The starting design was a 126-residue nanobody set against a sugar phosphate isomerase/epimerase family protein from Actinomycetes, possibly a single domain of it. All structures and effects on binding here are a prediction model's presumably sensible guesses, and none was measured. Residues are numbered sequentially along each chain, not by an antibody scheme.

Target sequence: TIVESPEELDRLMALTRIGFCPDTAHLAAGGGDPAALIRRYPDRVRHVHLKDLRRDPLEFLPLGVGQIDFADVRDALVESGYDGWLVVELDSYDGDPRDAAAHSKTFLDRLLATSGAADIRHHPGESR

Starting nanobody: QVQLVESGGGLVQAGDSLRLSCAASGRTSSTLAMAWFRQAPGKEREFVAAIGSRRGTPYYADSVRGRFTISKDNAKNTVNLRMNSLKSEDTAIYYCAAYEGKLLVLVGKGSAADYWGQGTQVTVSS

Structure prediction before any mutation:
Amino acid sequence: TIVESPEELDRLMALTRIGFCPDTAHLAAGGGDPAALIRRYPDRVRHVHLKDLRRDPLEFLPLGVGQIDFADVRDALVESGYDGWLVVELDSYDGDPRDAAAHSKTFLDRLLATSGAADIRHHPGESR
Amino acid sequence: QVQLVESGGGLVQAGDSLRLSCAASGRTSSTLAMAWFRQAPGKEREFVAAIGSRRGTPYYADSVRGRFTISKDNAKNTVNLRMNSLKSEDTAIYYCAAYEGKLLVLVGKGSAADYWGQGTQVTVSS
């Protein structure tokens, strides 16, 4: 797996005006902090891919099973004013794709319900 | 919850224009991220256009870019899809979708929208 370092990203962003399309697991694997990088380039985020990982050994994992602080990533995106796509990568799952999709959706529903990005869900006890 | 009601579908000729509307109602804010998807007979539902919740950033599938325009009327909780230069391959049921978390979400290749409308038929004849 090819890993993009934060130093390589900084050089590219300094030399160009291209959009930033972070992949959370690949940035983390390259030694970067995805939330920090989003905060560093808030007006250049065009598209966000969500993938999780753990280290020792390095393994890409379903969302919420690994070590990435997705609450911080969510907060960074909200702070930046990003209102675009969150795309969950399923290519790192070994099992049934439908189970992986359902797991990821459940994780995202919980994640987004506990932030200001989910007005109708940021009060978890609210009944309908 | 949120209810989505599409309108504006119909039968038109190739080259014509058509405007779809989707009204959102229920216990939600006017800041939902919203999208249009479509499904032709025998095919998978596919993304058409989306509009972000905060800045109103539009997003388009390559097949419709330059021909379709998405816009949102926050005062009426309505999203509109203006479809110009319609082609026979645009024939489909068009579905309105909305996202509770104010961000547009895809999981794998499928939509993860929280709410869906009933759909409105668009038929483009040659």
């Amino acid at each position: 797996t090819i890993v993009e370092s934060p130093e390589e990203l900084d050089r590219l962003m300094a030399l160009t005006r291209i959009g930033f399309c972070p992949d959370t697991a690949h940035l983390a694997a390259g030694g970067g902090d995805p939330a920090a990088l989003i905060r560093r380039y808030p007006d250049r985020v065009r598209h966000v891919h969500l993938k999780d990982l753990r280290r020792d050994p390095l393994e890409f994992l379903p969302l919420g099973v690994g070590q990435i602080d997705f609450a911080d990533v969510r907060d960074a995106l909200v702070e930046s004013g990003y209102d675009g796509w969150l795309v969950v990568e399923l290519d790192s799952y070994d099992g049934d794709p439908r189970d992986a999709a359902a797991h990821s959706k459940t994780f995202l529903d919980r994640l987004l319900a506990t932030s200001g990005a989910a007005d109708i869900r940021h009060h978890p006890g609210e009944s309908r | 919850q949120v209810q989505l009601v599409e309108s504006g579908g119909g039968l038109v000729q190739a080259g014509d224009s058509l405007r779809l509307s989707c009204a959102a109602s229920g216990r939600t804010s006017s800041t939902l991220a919203m999208a249009w998807f479509r499904q032709a007979p025998g095919k998978e539902r596919e993304f058409v256009a989306a509009i972000g919740s905060r800045r109103g950033t539009p997003y388009y599938a390559d097949s419709v870019r330059g021909r379709f325009t998405i816009s949102k009327d926050n005062a009426k909780n309505t999203v509109n899809l203006r479809m110009n230069s319609l082609k026979s391959e645009d024939t489909a049921i068009y579905y309105c979708a909305a996202y509770e978390g104010k961000l547009l979400v895809l999981v794998g290749k499928g939509s993860a929208a929280d709410y869906w409308g009933q759909g409105t038929q668009v038929t483009v004849s040659s």

The binder's CDR3 lay along a target loop, with Leu104, Leu106 and Gly108 hydrogen-bonding backbone to backbone with target Gly84, Leu86 and Val88. Binder Phe47, Tyr59, Leu104 and Leu106 surrounded target Trp85. CDR2 gathered around target Asp83, while binder Asp114 formed a salt bridge with Lys105 on a target helix.

## Design 1

S29K, R55P and L104I together were predicted to impair binding. Binder Ser29 had made no steady contact, but Arg55 had hydrogen-bonded to target Ser80 and Asp83, and Leu104 had lain against target Gly84 and Trp85. The variant could not be placed reliably, so the responsible mutation is unknown.

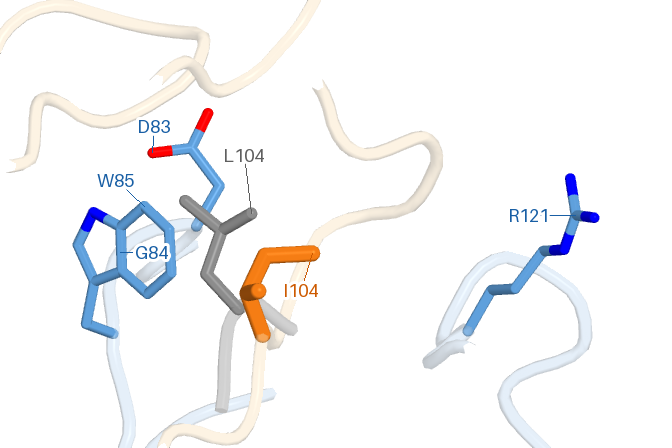
L104I near target Asp83, Gly84 and Trp85, with the old side chain gray, the new one orange and target residues blue. Dashes in these pictures mark polar contacts in a single prediction; the discussion ignores those that don't recur across predictions.

## Design 2

With Y59G, G101A and G108M, the design scored below the start. Binder Tyr59 had covered target Gly84 and Trp85, Gly108 had bonded to the backbone of target Val88, and Gly101 had no lasting contact. Losing the aromatic ring may have mattered, but no trustworthy pose emerged to support that.

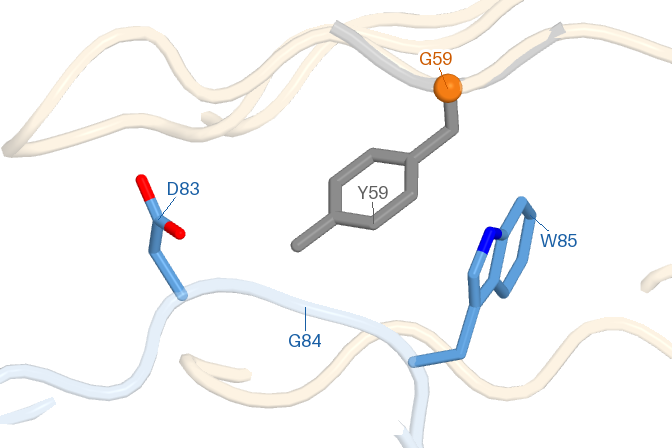
Y59G laid onto the earlier pose, beside target Asp83, Gly84 and Trp85.

## Design 3

The predicted effect of G52R, V105M and L106M was negative. Binder Gly52 and Val105 had only grazed the target, whereas Leu106 had rested on target Trp85 and Val87. Longer side chains might have crowded the interface, though the variant's position was too uncertain to tell.

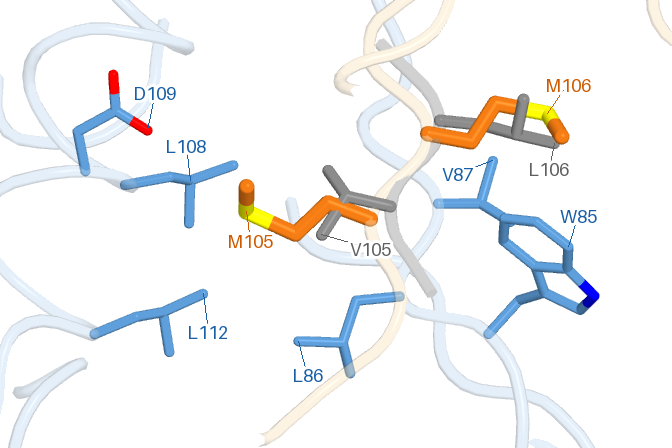
L106M and V105M near target Trp85, Leu86, Val87 and Leu108.

## Design 4

K102H and V107L left predicted binding about the same. Binder residue 102 gave up target Ala117 for a faint contact with Asp83. Leu107 kept target Val88 but exchanged Leu90 and Ala101 for Ser104 and Lys105, and binder Thr57 lost its bond to target Asp83. The changes may have balanced out, and neither mutation was kept.

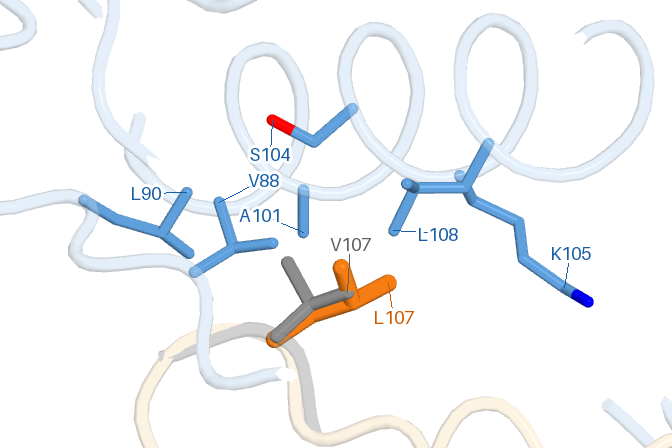
V107L among target Val88, Leu90, Ala101, Ser104 and Lys105.

## Design 5

Combining V105I, L106I and A112L was predicted to diminish binding. Binder Val105 had made only light contacts, Leu106 had paired with the target loop, and Ala112 had touched target Lys105. Without a dependable model of the new complex, the contacts offered no explanation. The start remained the best design so far.

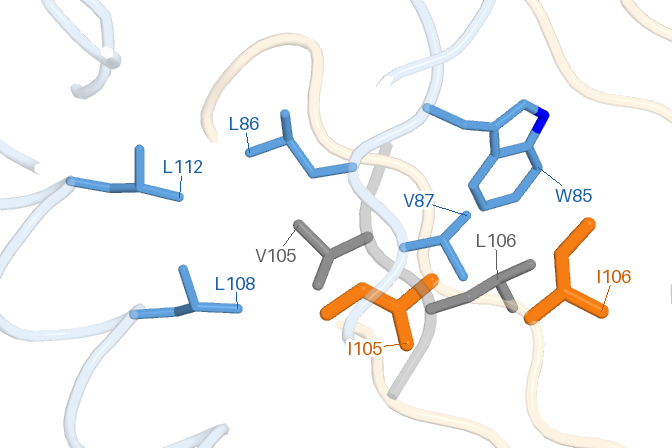
L106I and V105I laid onto the earlier pose, near target Trp85, Leu86 and Val87.

## Design 6

I51P alone was predicted to improve binding and was carried forward. Binder Ile51 had no steady contact, but the backbone of Pro51 hydrogen-bonded to target Trp85. The nanobody resettled, with Ala33 meeting Trp85 as Phe47 left it, and Ser53 bonding to target Asp83 in place of Gly56 and Thr57. Proline restricts the backbone and may have held its carbonyl where the tryptophan could donate a hydrogen bond.

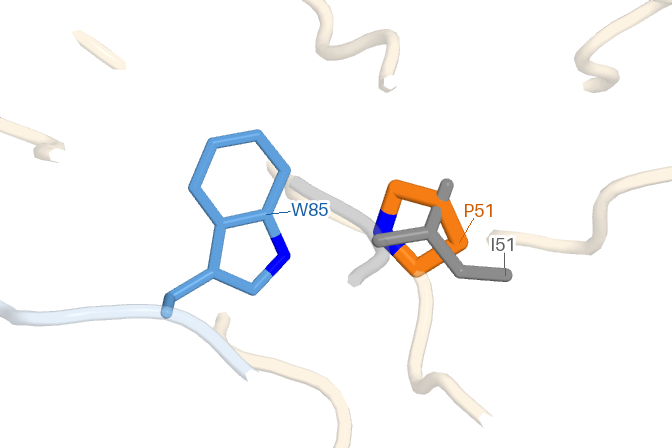
I51P beside target Trp85, with the old binder laid onto the new pose.

## Design 7

Y99H with L106I scored about level with the best design so far and was not retained. Binder residue 99 moved from target Trp85 to Lys105. Unlike Leu106, Ile106 merely brushed target Val88, losing Trp85 and the backbone bonds to Leu86 and Val88. The binder also moved, and the contacts did not explain why these losses were tolerated.

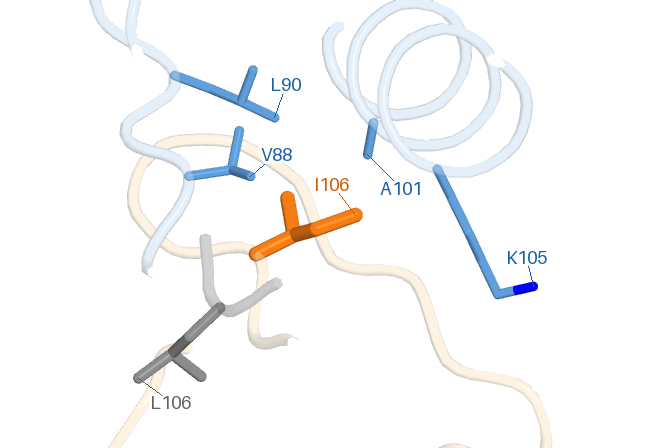
L106I near target Val88, Leu90, Ala101 and Lys105, with the old binder laid onto the new pose.

## Design 8

S53G, L103A and V107R had a negative predicted effect. Lacking serine's hydroxyl, binder Gly53 kept only a faint touch on target Asp83. Ala103 met target Leu108, where leucine had reached Val78 and Leu112. Arg107 traded nonpolar contacts for a salt bridge with target Glu89 and a backbone bond with Leu90. As the binder repositioned, Arg55 also lost contacts, and the combined losses probably outweighed the new polar interactions.

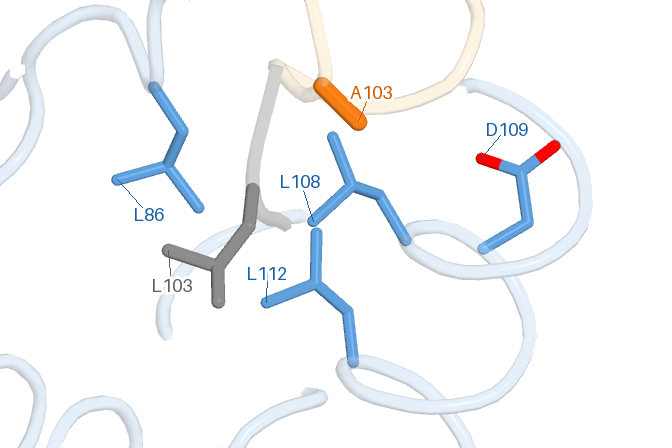
L103A near target Leu86, Leu108 and Leu112, with the old binder laid onto the new pose.

## Design 9

The design carrying S53W, Y99F and V105I scored below the best design so far. Binder Trp53 lay against target Gly84 and Trp85 without serine's bonds to Asp83, while Phe99 preserved tyrosine's contact with Trp85. Ile105 left target Leu108 for Val88, Ala101, Ser104 and Lys105. In the altered pose, binder Arg55 abandoned target Tyr82 and Asp83 for Asp43. As in design 8, disruption around Asp83 was a plausible cause.

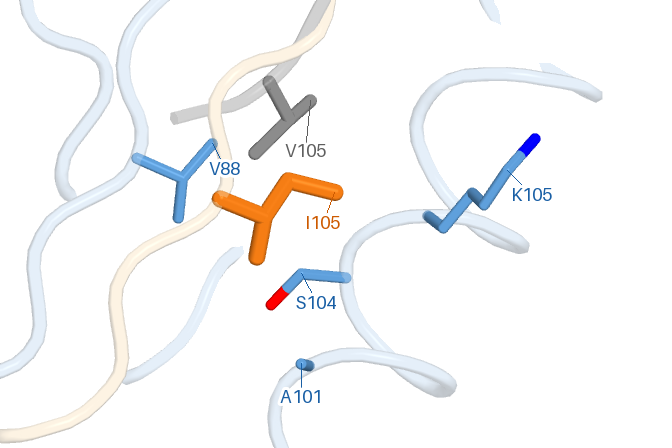
V105I among target Val88, Ala101, Ser104 and Lys105, with the old binder laid onto the new pose.

## Design 10

T57N, K102H and V105I were predicted to boost binding, and all were kept. Binder Asn57 retained threonine's backbone bond with target Arg46 but not its bond to His47. His102 made glancing contacts where lysine had none that lasted. Ile105 again moved from target Leu108 to Val88, Ala101 and Lys105. With the binder reseated, Asp114 regained its salt bridge to target Lys105, while Leu106 lost its bond with target Leu86. Isoleucine's larger nonpolar surface may have helped, but it had also appeared in designs 5 and 9 and was never tested alone.

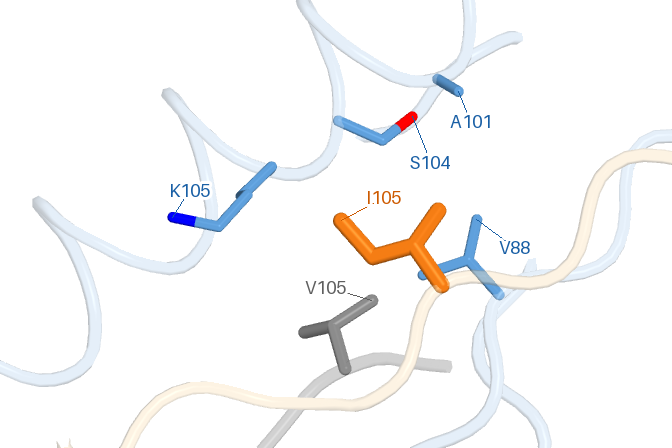
V105I beside target Val88, Ala101 and Lys105, with the old binder laid onto the new pose.

## Design 11

For H102K, L104P and A112F, the predicted effect was positive, giving a new best design so far. The restored binder Lys102, like histidine, touched the target only lightly. Pro104 kept leucine's contact with target Trp85 and added Gly84 and a backbone bond with Leu86. Phe112 reached target Ala102 as well as Lys105, which alanine had already touched. A stiffer CDR3 and a broad ring against the helix may have offset the bonds to target Asp83 that binder Ser53 and Arg55 lost as the pose changed.

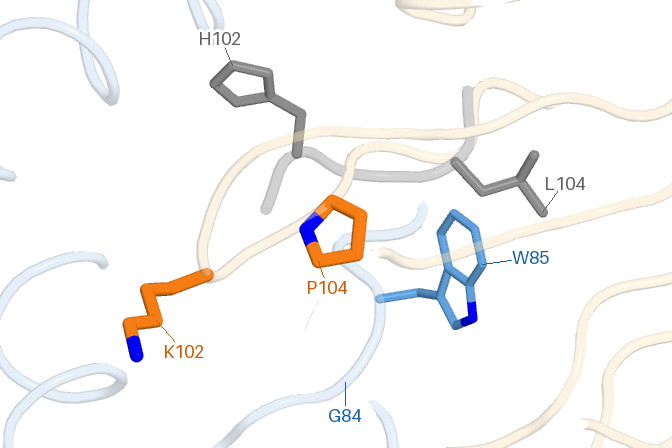
H102K and L104P near target Gly84 and Trp85, with the old binder laid onto the new pose.

## Design 12

Adding V107Y and G108P was predicted to improve binding, and both were carried forward. Binder Val107 had touched target Ala101 and Lys105, whereas Tyr107 spanned Val88, Ser104 and Lys105. Pro108, which has no backbone NH, gave up glycine's bond with target Val88 but laid its ring against Val87 and Glu89. The binder adjusted, and Ser53 and Arg55 recovered their bonds to target Asp83. Either new ring could have improved the fit.

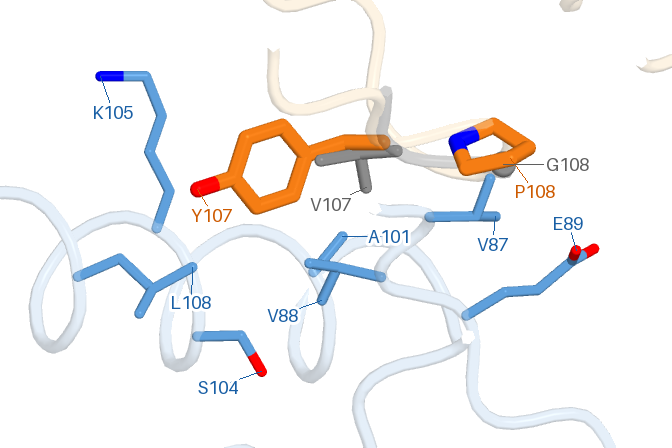
V107Y and G108P near target Val87, Val88, Glu89, Ser104 and Lys105.

## Design 13

The reversion P108G scored far below the best design so far. Binder Gly108 recovered the backbone bond with target Val88 but lost proline's contacts with Val87 and Glu89. Binder Tyr59 also left target His49, and Phe112 left target Ala102, although Tyr107 and Lys109 gained contacts. This single mutation suggested that, in this setting, proline's packing and rigidity were worth much more than the hydrogen bond. Pro108 stayed.

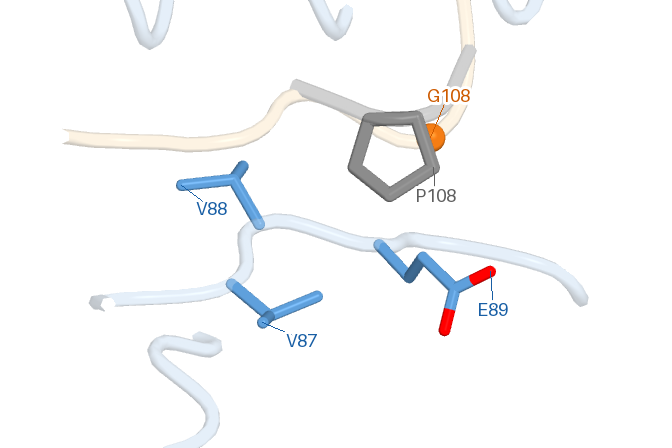
P108G beside target Val87, Val88 and Glu89.

## Design 14

R55S made no appreciable difference to predicted binding. Binder Arg55 had bonded to target Ser80 and Asp83 and leaned on Tyr82. Ser55 concentrated its hydrogen bonds on Asp83, while neighbouring Arg54 gained a salt bridge to that aspartate and a bond to target Gly81. This compensation probably made the long side chain dispensable, but Arg55 was retained.

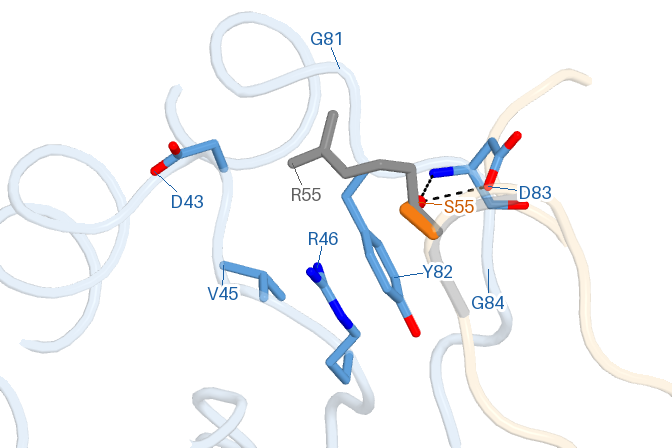
R55S near target Gly81, Tyr82, Asp83 and Gly84.

## Design 15

P51L and N57P were predicted to diminish binding and were discarded. Binder Leu51 only skimmed target Trp85, losing proline's hydrogen bond. Pro57 still touched target Arg46 but lacked asparagine's backbone bond, consistent with its missing NH. As the binder moved, Ala35 left target Trp85 and Ser53 lost its bonds to target Asp83, though Arg54 gained a salt bridge there. Either mutation could have unsettled CDR2.

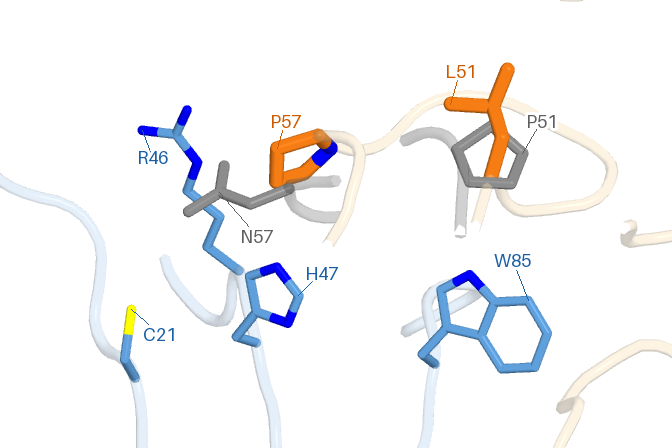
N57P and P51L near target Arg46, His47 and Trp85.

## What the predictions favor

Design 12 was the best overall, carrying I51P, T57N, L104P, V105I, V107Y, G108P and A112F. It scored far above the start, and its interface was predicted with confidence.

Final sequence: QVQLVESGGGLVQAGDSLRLSCAASGRTSSTLAMAWFRQAPGKEREFVAAPGSRRGNPYYADSVRGRFTISKDNAKNTVNLRMNSLKSEDTAIYYCAAYEGKLPILYPKGSFADYWGQGTQVTVSS

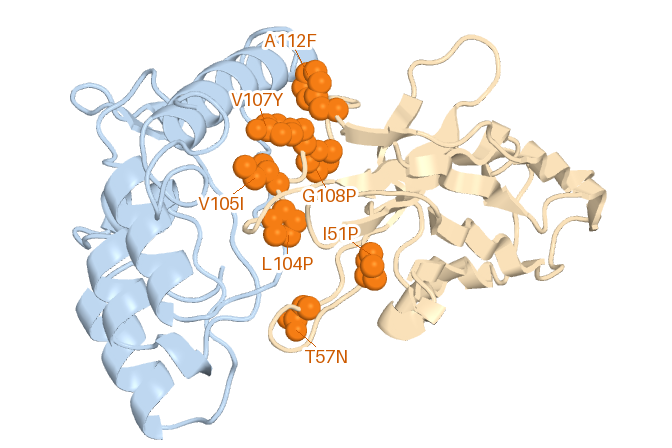
The final complex, with the target pale blue, the binder pale orange and side chains that differ from the start as orange spheres.

The predictions favored enclosing target Trp85 with small residues and rings, namely binder Ala33, Ala35, Ala50, Tyr99 and Pro104, together with Leu106 and a backbone bond from Pro51. Binder positions 104 and 106 paired with the backbone of target Leu86 and Val88, and Pro108 covered target Val87 and Glu89. Only the prolines at 51 and 108 were supported by single mutations.

The nonpolar surfaces of the target's helices appeared to suit aliphatic side chains at binder positions 103 and 105 and aromatic ones at 107 and 112. Target Asp83 favored hydrogen-bond donors, with a small serine at binder position 53 and either arginine or serine at 55. At the edge, binder Glu44 and Lys109 complemented the charges of target Arg98 and Glu89.

The clearest thing to avoid was glycine at binder position 108 once the surrounding mutations were in place. More tentatively, since they came in combinations, the predictions discouraged replacing Ser53 or Pro51, shortening Leu103, stripping the ring from Tyr59, and placing proline at 57, where the binder's backbone bonded to target Arg46.